Client: The target is a phosphoribosyltransferase from the TACK group: MDKGFLVLSWNDIVDLSLELARKIMLSKYVPDAIVAILRGGYIVAKLVSDYLGIEHISTLEIKFYKGIGEKAERPIVISPIVHDLRGKKVLIVDDVADSGRTLQVAIDIVRLHGAKDVRTATLYLKPWSITMPDYYVADTKSWIVFPWEVGEILRELKGRYGSLEEALKQLELEKYYQTNILEKLLKILEAKYT

The starting minibinder is: NKEEFLEKFLEKIEEYFPDNPELLEKFEEILEDLAREWDDDDPEFRLIFINFYVAFVFIAREYPDSDSGKDDEEIYEEVEEYLEEFKEIIRR

A model of the two together, with the target as the first chain:
């Protein structure tokens, strides 16, 4: 909208993931294992795994934190890869390549684990990403609102717009969700559970 | 296994800093300390080792022209700082 949001429905995720699988299939790359980047990348990885018949999914979670006295955010592996990747062709899957730093670190880690070949796949790519995925479906400069992030984005935008009601209007979520779903969501977000 | 991880780590150090044996020696000392504590059955030590590798590679990319010994102390200190921050941040 006027803030450059790209709101994706669950059906959009299925469509994008099928297109991603198609691109991988057409390239003739047949990975032995998928490494899913937690958290949102797991949903995409599971769909791609299902569509391509790749049974083995390993997970990896990386967070970025501000360094002391500075500046540049620094990566920390919260949940490491626990599967043997030696000699395997690996496909790393995430939902978006934004800064590209997560994919860069993930490639390093998968290679450290002995992978024979490493390729990367995302649904979206931001033009400022420092890492170009081997496969992606679309690019955008917009702030992507994945369907698994609606609670997170509404909390973020509550601070910007002053209320959850205004945040919901700015995202135009009623175009993507039934009214009863949004009512349930807002009731949960209005409760001070955390 | 432990030996393969150590070998790959040292190769990576040489890849980024091919003419800096002093930096290689400093990192070998840290790796030897970690290897003495690393138990193949202990996932916490494996997590620490992996994060040490990640810290090195990430920081090394910030110093693309560090073929002199001029930067070795700065890189070493940044990696040590990162490791201490990691111990505080990964609290579960």

Consultant: All structures and binding outcomes here are computed predictions, not measurements.

Client: Binder E4 forms a salt bridge with target R86, and binder N51 hydrogen-bonds to the backbone of target V77. Does E4N+N51D raise, lower or preserve predicted binding?

Consultant: It lowers it sharply, leaving no reliable pose. Losing the salt bridge or putting a charge against the target's backbone could be responsible. The starting design remains the parent, the best so far, on which replacements are made.

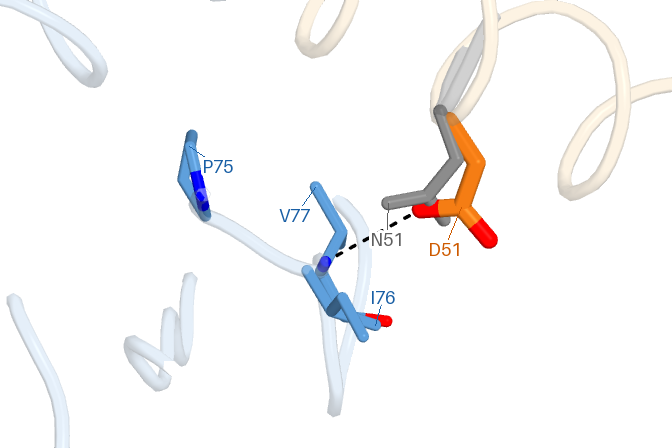
N51D beside target P75, I76 and V77, with the old side chain gray, the new one orange and target residues blue. Here and below, any dashes link polar atoms that lie close in one sampled model; some don't hold up in repeat predictions, and the text doesn't count them.

Client: Binder E85 touches target G67 and I68, bonding to the latter's backbone. Will N51S+E85D let the binder engage more strongly?

Consultant: No, less strongly in the prediction. S51 only grazes target V77, and D85 target Y65. Both backbone bonds disappear, probably because the shorter side chains cannot reach.

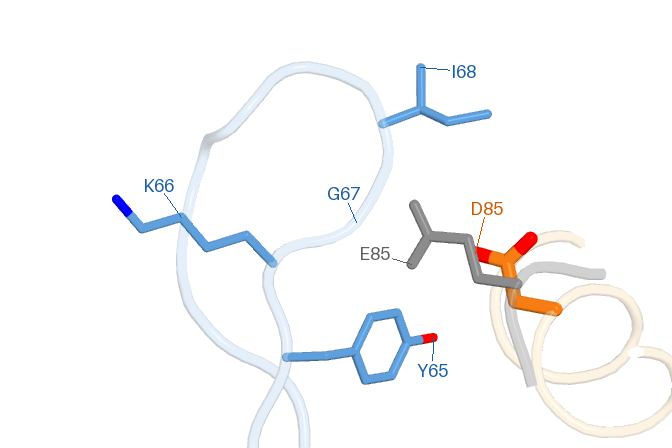
E85D beside target Y65, G67 and I68.

Client: Binder I50 rests against target V77 and H113. Should I expect I50K+E85K to leave binding intact, or change it?

Consultant: Expect a large change for the worse, with no dependable pose. Burying lysine in a largely nonpolar patch may be costly, though the charge reversal at 85 could also contribute.

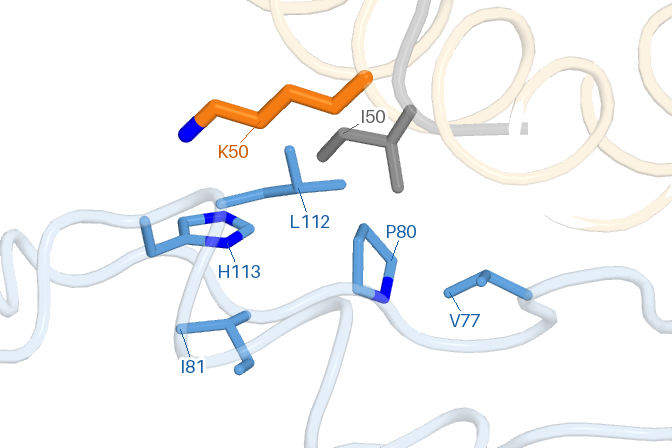
I50K beside target V77, P80 and H113.

Client: Binder L47 lies against target V77 and P80. How does L47N fare compared with the parent?

Consultant: It is predicted to fare worse. N47 keeps target P80, but both it and binder I50 lose target V77. This hydrophobic patch seems to suit leucine better than a polar amide.

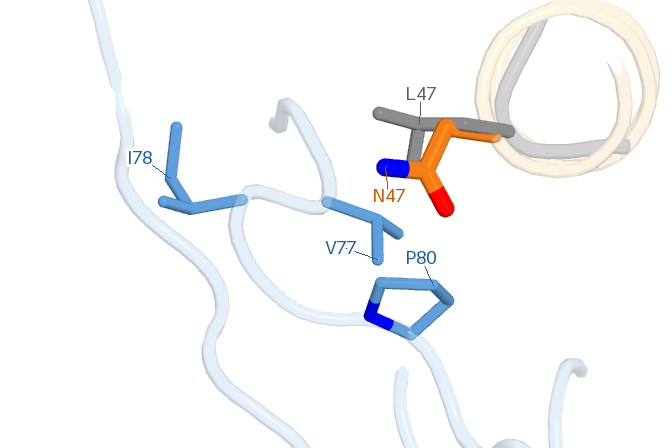
L47N beside target V77, I78 and P80.

Client: Binder F58 contacts target R74 and P75. Does F58E raise, lower or preserve binding?

Consultant: It raises predicted binding and gives the new parent. E58 keeps target P75 and forms a salt bridge with target R101. Glutamate likely fits because its carbon stem can meet the proline while its tip pairs with the arginine.

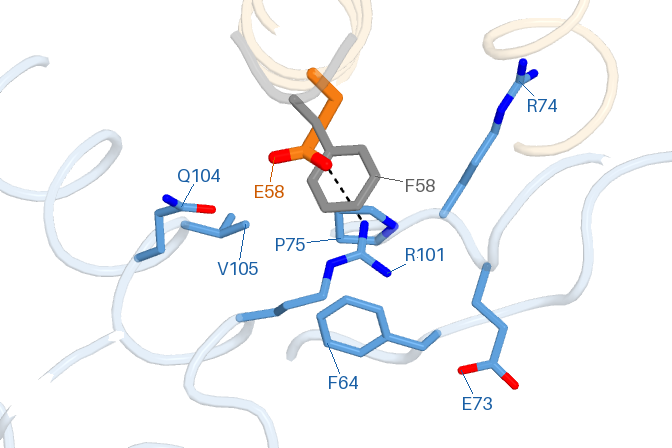
F58E beside target R74, P75 and R101.

Client: In the binder's first helix, E4 pairs with target R86 and K8 touches target L112. Will E4P+K8A strengthen engagement?

Consultant: No, modelled engagement weakens. P4 and A8 hardly reach those partners. The lost salt bridge and reduced packing may both matter, and proline could disturb the helix.

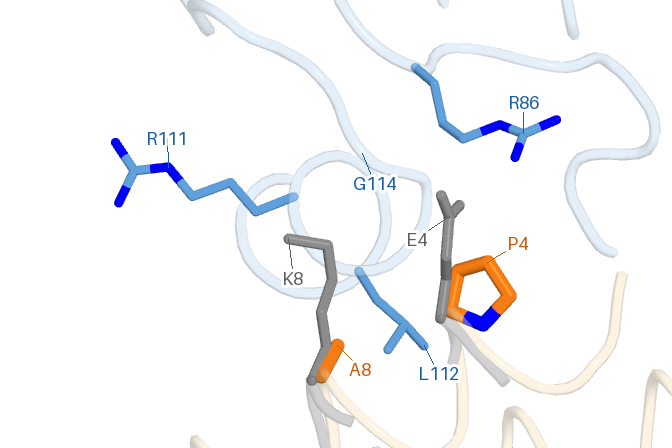
E4P+K8A beside target R86 and L112.

Client: Binder V54 sits against V105 and I109 on the target's helix. Should I expect V54A to leave binding intact?

Consultant: Expect a change for the worse. A54 merely brushes target P75 and V105, while binder Y82 loses packing against target P75 and I76. Alanine probably underfills this hydrophobic spot.

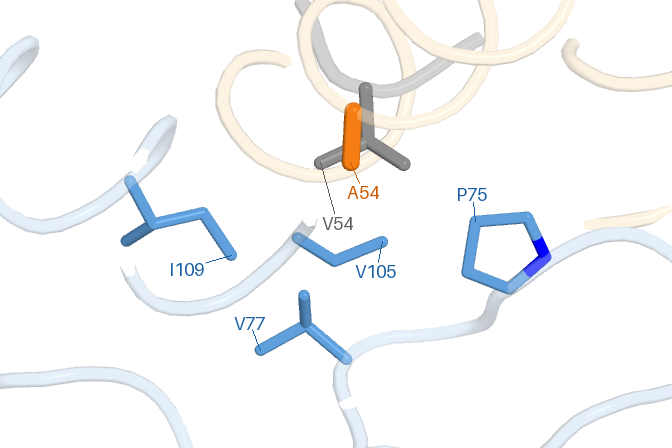
V54A beside target P75, V105 and I109.

Client: Binder Y82 lies along target R74, P75 and I76, hydrogen-bonding to the proline's backbone. How does Y82I compare with the parent?

Consultant: It fares worse in the model. I82 retains only target R74. Isoleucine lacks both the broad ring and the hydroxyl, which likely let tyrosine cover this strand and bond to it.

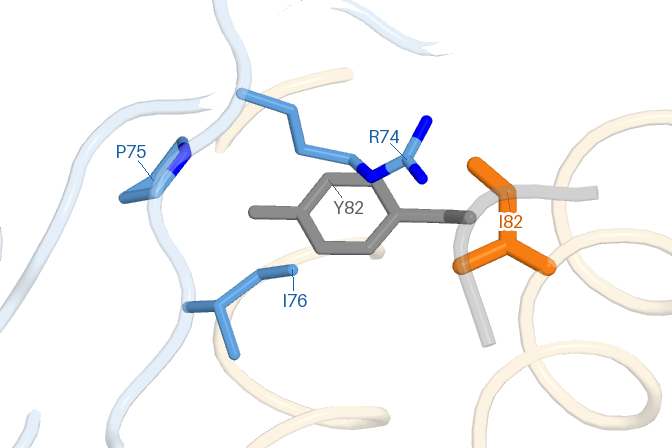
Y82I beside target R74, P75 and I76.

Client: Binder Y53 leans on target D108 and L112. Tell me whether Y53E raises, lowers or preserves binding.

Consultant: It lowers predicted binding greatly. E53 keeps target L112 and bonds to target H113, but binder E4 loses its salt bridge and binder K8 its packing. Trading a ring for a negative charge near the target's acidic D108 is plausibly unfavorable.

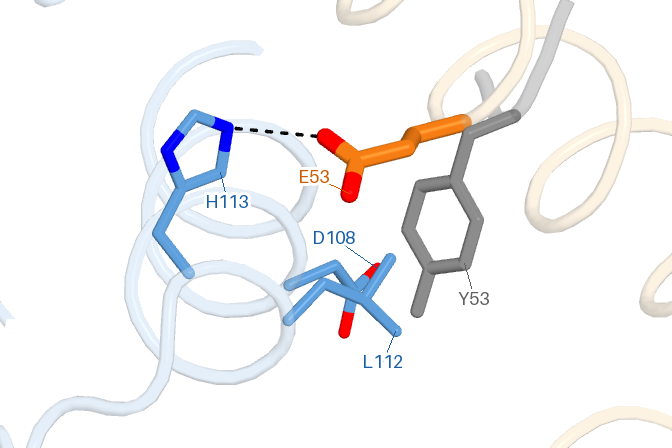
Y53E beside target D108, L112 and H113.

Client: Binder E58 pairs with target R101, and binder Y82 covers target R74 through I76. Will E58M+Y82H make the binder engage more strongly?

Consultant: No, less strongly, as computed. M58 touches target R74 and P75 but forms no salt bridge. H82 keeps the backbone bond while packing only against target R74. Either loss could explain it.

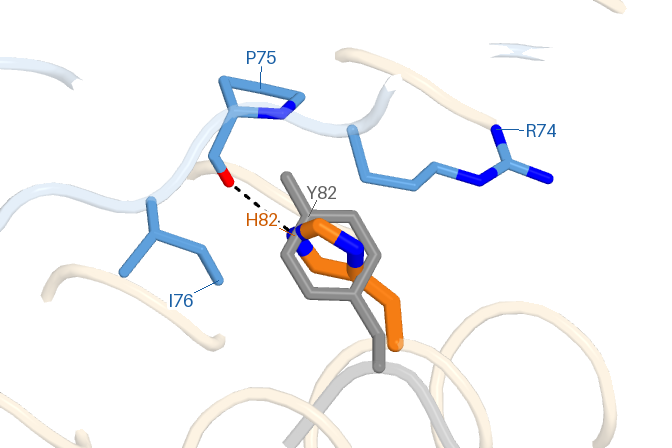
Y82H beside target R74, P75 and I76.

Client: Binder E85 now bonds to target I68's backbone and pairs with target R74, while binder Y53 meets target D108 and L112. Should I expect Y53L+E85V to change binding?

Consultant: Expect it to become much worse. L53 keeps only target L112, V85 touches only target I68, and binder E58 sits near the like-charged target D108. The smaller side chains may loosen the fit, but this round cannot separate their effects.

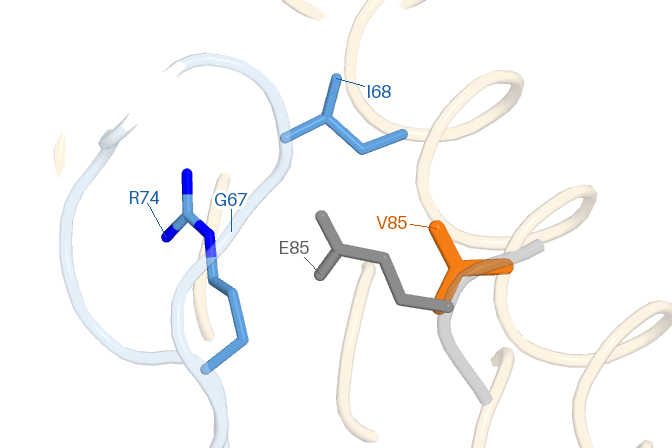
E85V beside target G67, I68 and R74.

Client: Binder R61 touches target Q104 and forms a salt bridge with target D108. How does R61K+E85L fare against the parent?

Consultant: It is predicted to fare better, and becomes the parent. K61 gives up the salt bridge and hydrogen-bonds to target Q104, while L85 nestles among target Y65, G67, R74 and I76. That broader packing may outweigh the lost charge pairs, although neither replacement is tested alone.

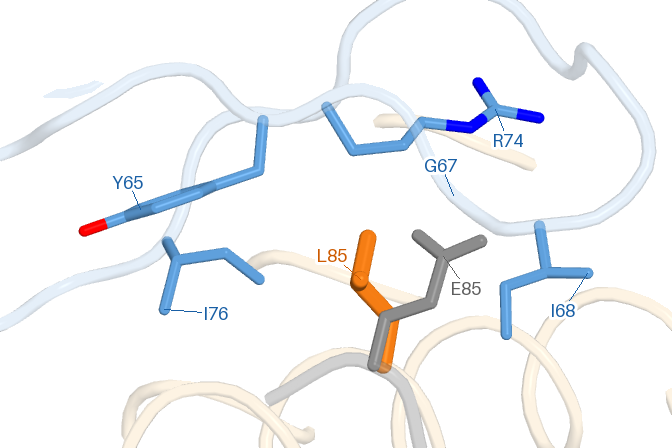
E85L beside target Y65, G67, R74 and I76.

Client: Binder V54 still meets target V105 and I109, and binder Y82 the strand around target P75. Does V54A+Y82H raise, lower or preserve binding?

Consultant: It lowers computed binding substantially. H82 keeps the strand contacts and adds hydrogen bonds to target E70, but A54 only skims the target, and binder L47 and I50 lose some packing. The extra bonds apparently cannot offset a looser hydrophobic center.

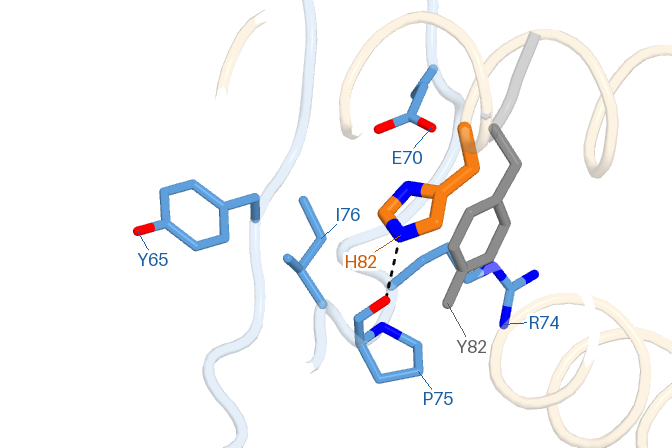
Y82H beside target E70, R74, P75 and I76.

Client: Binder R46 touches target V82, and binder L85 sits among target Y65, G67, R74 and I76. Will R46Y+L85T give stronger engagement?

Consultant: No, the prediction is weaker engagement. Y46 meets target P80 and bonds to target H113 and the I81 backbone, but T85 loses all of leucine's packing. Threonine may be too small and polar there, masking any benefit from tyrosine.

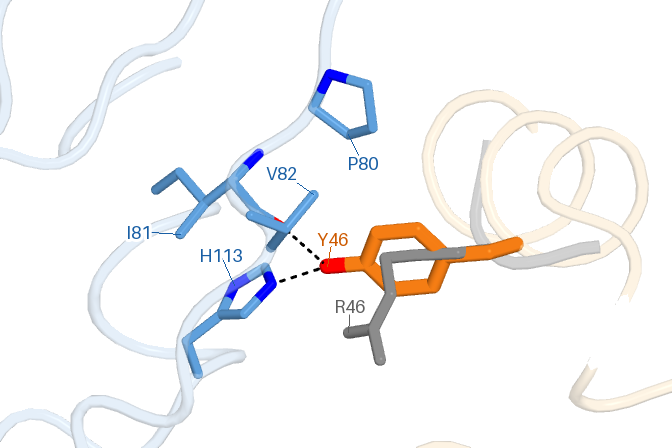
R46Y beside target P80, I81, V82 and H113.

Client: Binder K61 bonds to target Q104, and binder Y82 to target P75's backbone. Should I expect K61R+Y82H to leave binding intact?

Consultant: No, expect a large change for the worse. R61 regains its salt bridge with target D108, while H82 keeps the backbone bond but loses packing on target P75. Histidine is the likelier culprit, since every variant carrying it has fallen behind, but the contacts hardly explain so large a drop.

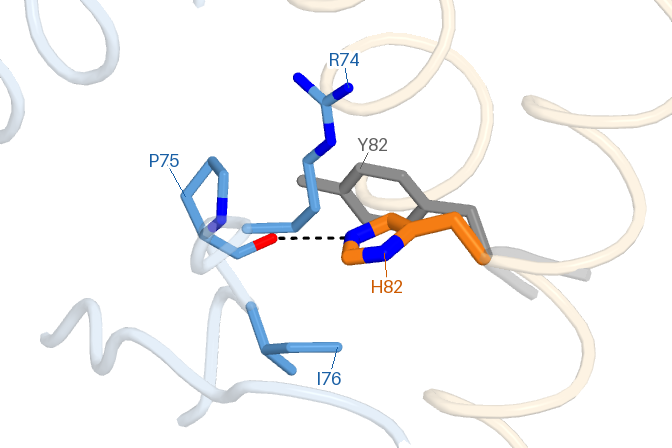
Y82H beside target R74, P75 and I76.

Client: With binder R46 on target V82 and binder K61 bonded to target Q104, how does R46L+K61R compare with the parent?

Consultant: It fares better in the prediction and becomes the parent. L46 rests on target P80 and V82, and R61 again pairs with target D108. Nonpolar packing and charge pairing may both help. This also points further toward Y82H as the previous round's problem.

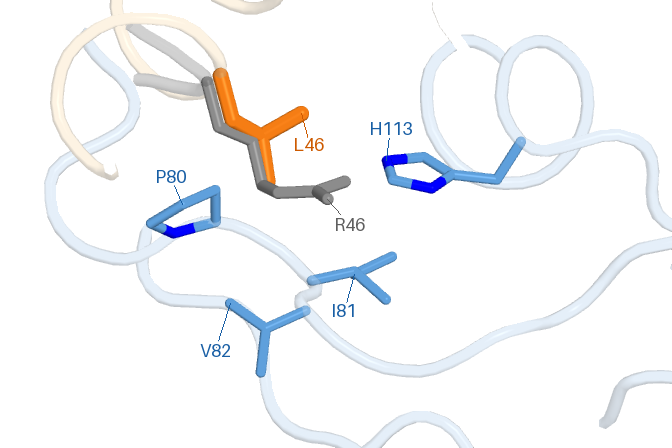
R46L beside target P80 and V82.

Client: Binder K8 touches target L112, and binder V54 target V105 and I109. Does K8R+V54A raise, lower or preserve binding?

Consultant: It lowers predicted binding steeply. R8 keeps target L112 and adds a bond to its backbone, but A54 makes no consistent contact. The gap left by valine is the likely cause, given that V54A also hurts alone, though K8R may contribute.

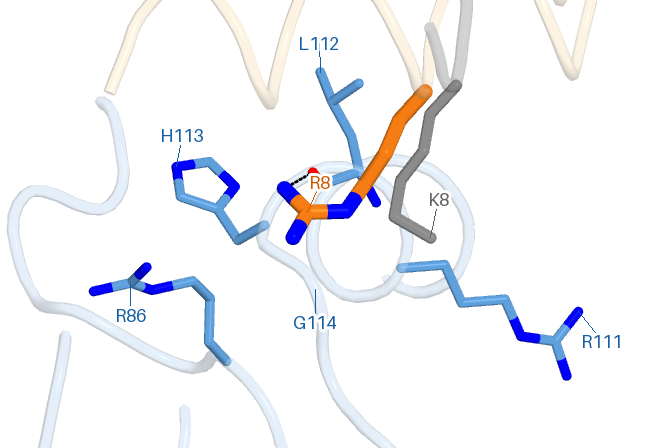
K8R beside target R111, L112 and H113.

Client: Which design comes out best?

Consultant: The one carrying R46L+F58E+E85L, with position 61 back to arginine. It is predicted to bind far better than the start, with a confidently modelled interface: NKEEFLEKFLEKIEEYFPDNPELLEKFEEILEDLAREWDDDDPEFLLIFINFYVAFVEIAREYPDSDSGKDDEEIYEEVEEYLELFKEIIRR

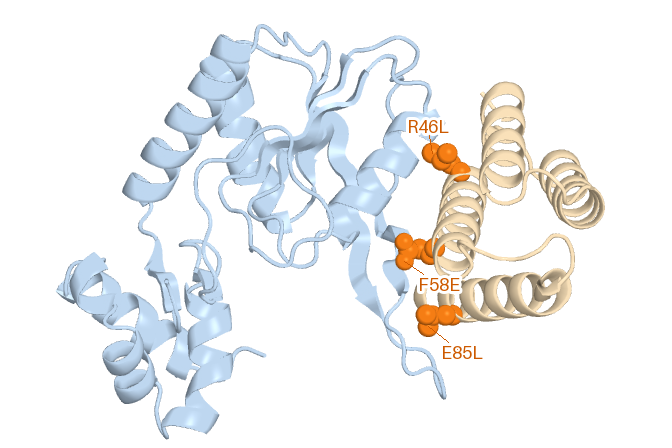
The final complex, with the target pale blue, the binder pale orange and the R46L, F58E and E85L side chains as orange spheres.

Client: What does this target want from a binder?

Consultant: The predictions favor a hydrophobic center with matched charges beside it. On the binder's third helix, L46, L47, I50 and V54 supply aliphatic side chains for target V77, P80, V82, V105 and I109. Binder N51 offers an amide to target V77's backbone, and binder Y53 a ring to target D108 and L112. An acid at binder position 58 suits target R101, and arginine at 61 pairs with target D108, though lysine also appears in an improved design.

On the fourth helix, they favor tyrosine at 82 along target R74 through I76, and leucine at 85 against target Y65 and I76. On the first, E4 and K8 seem worth keeping for their reach to target R86 and L112.

They disfavor shrinking binder V54, making L47 polar, putting an acid at 53, or trading Y82 for isoleucine or histidine. Charges at 50 or 51 and short side chains at 85 also look risky, though that evidence, like the case against histidine, comes only from paired replacements. Added hydrogen bonds do not rescue predicted binding in the variants that give up this packing.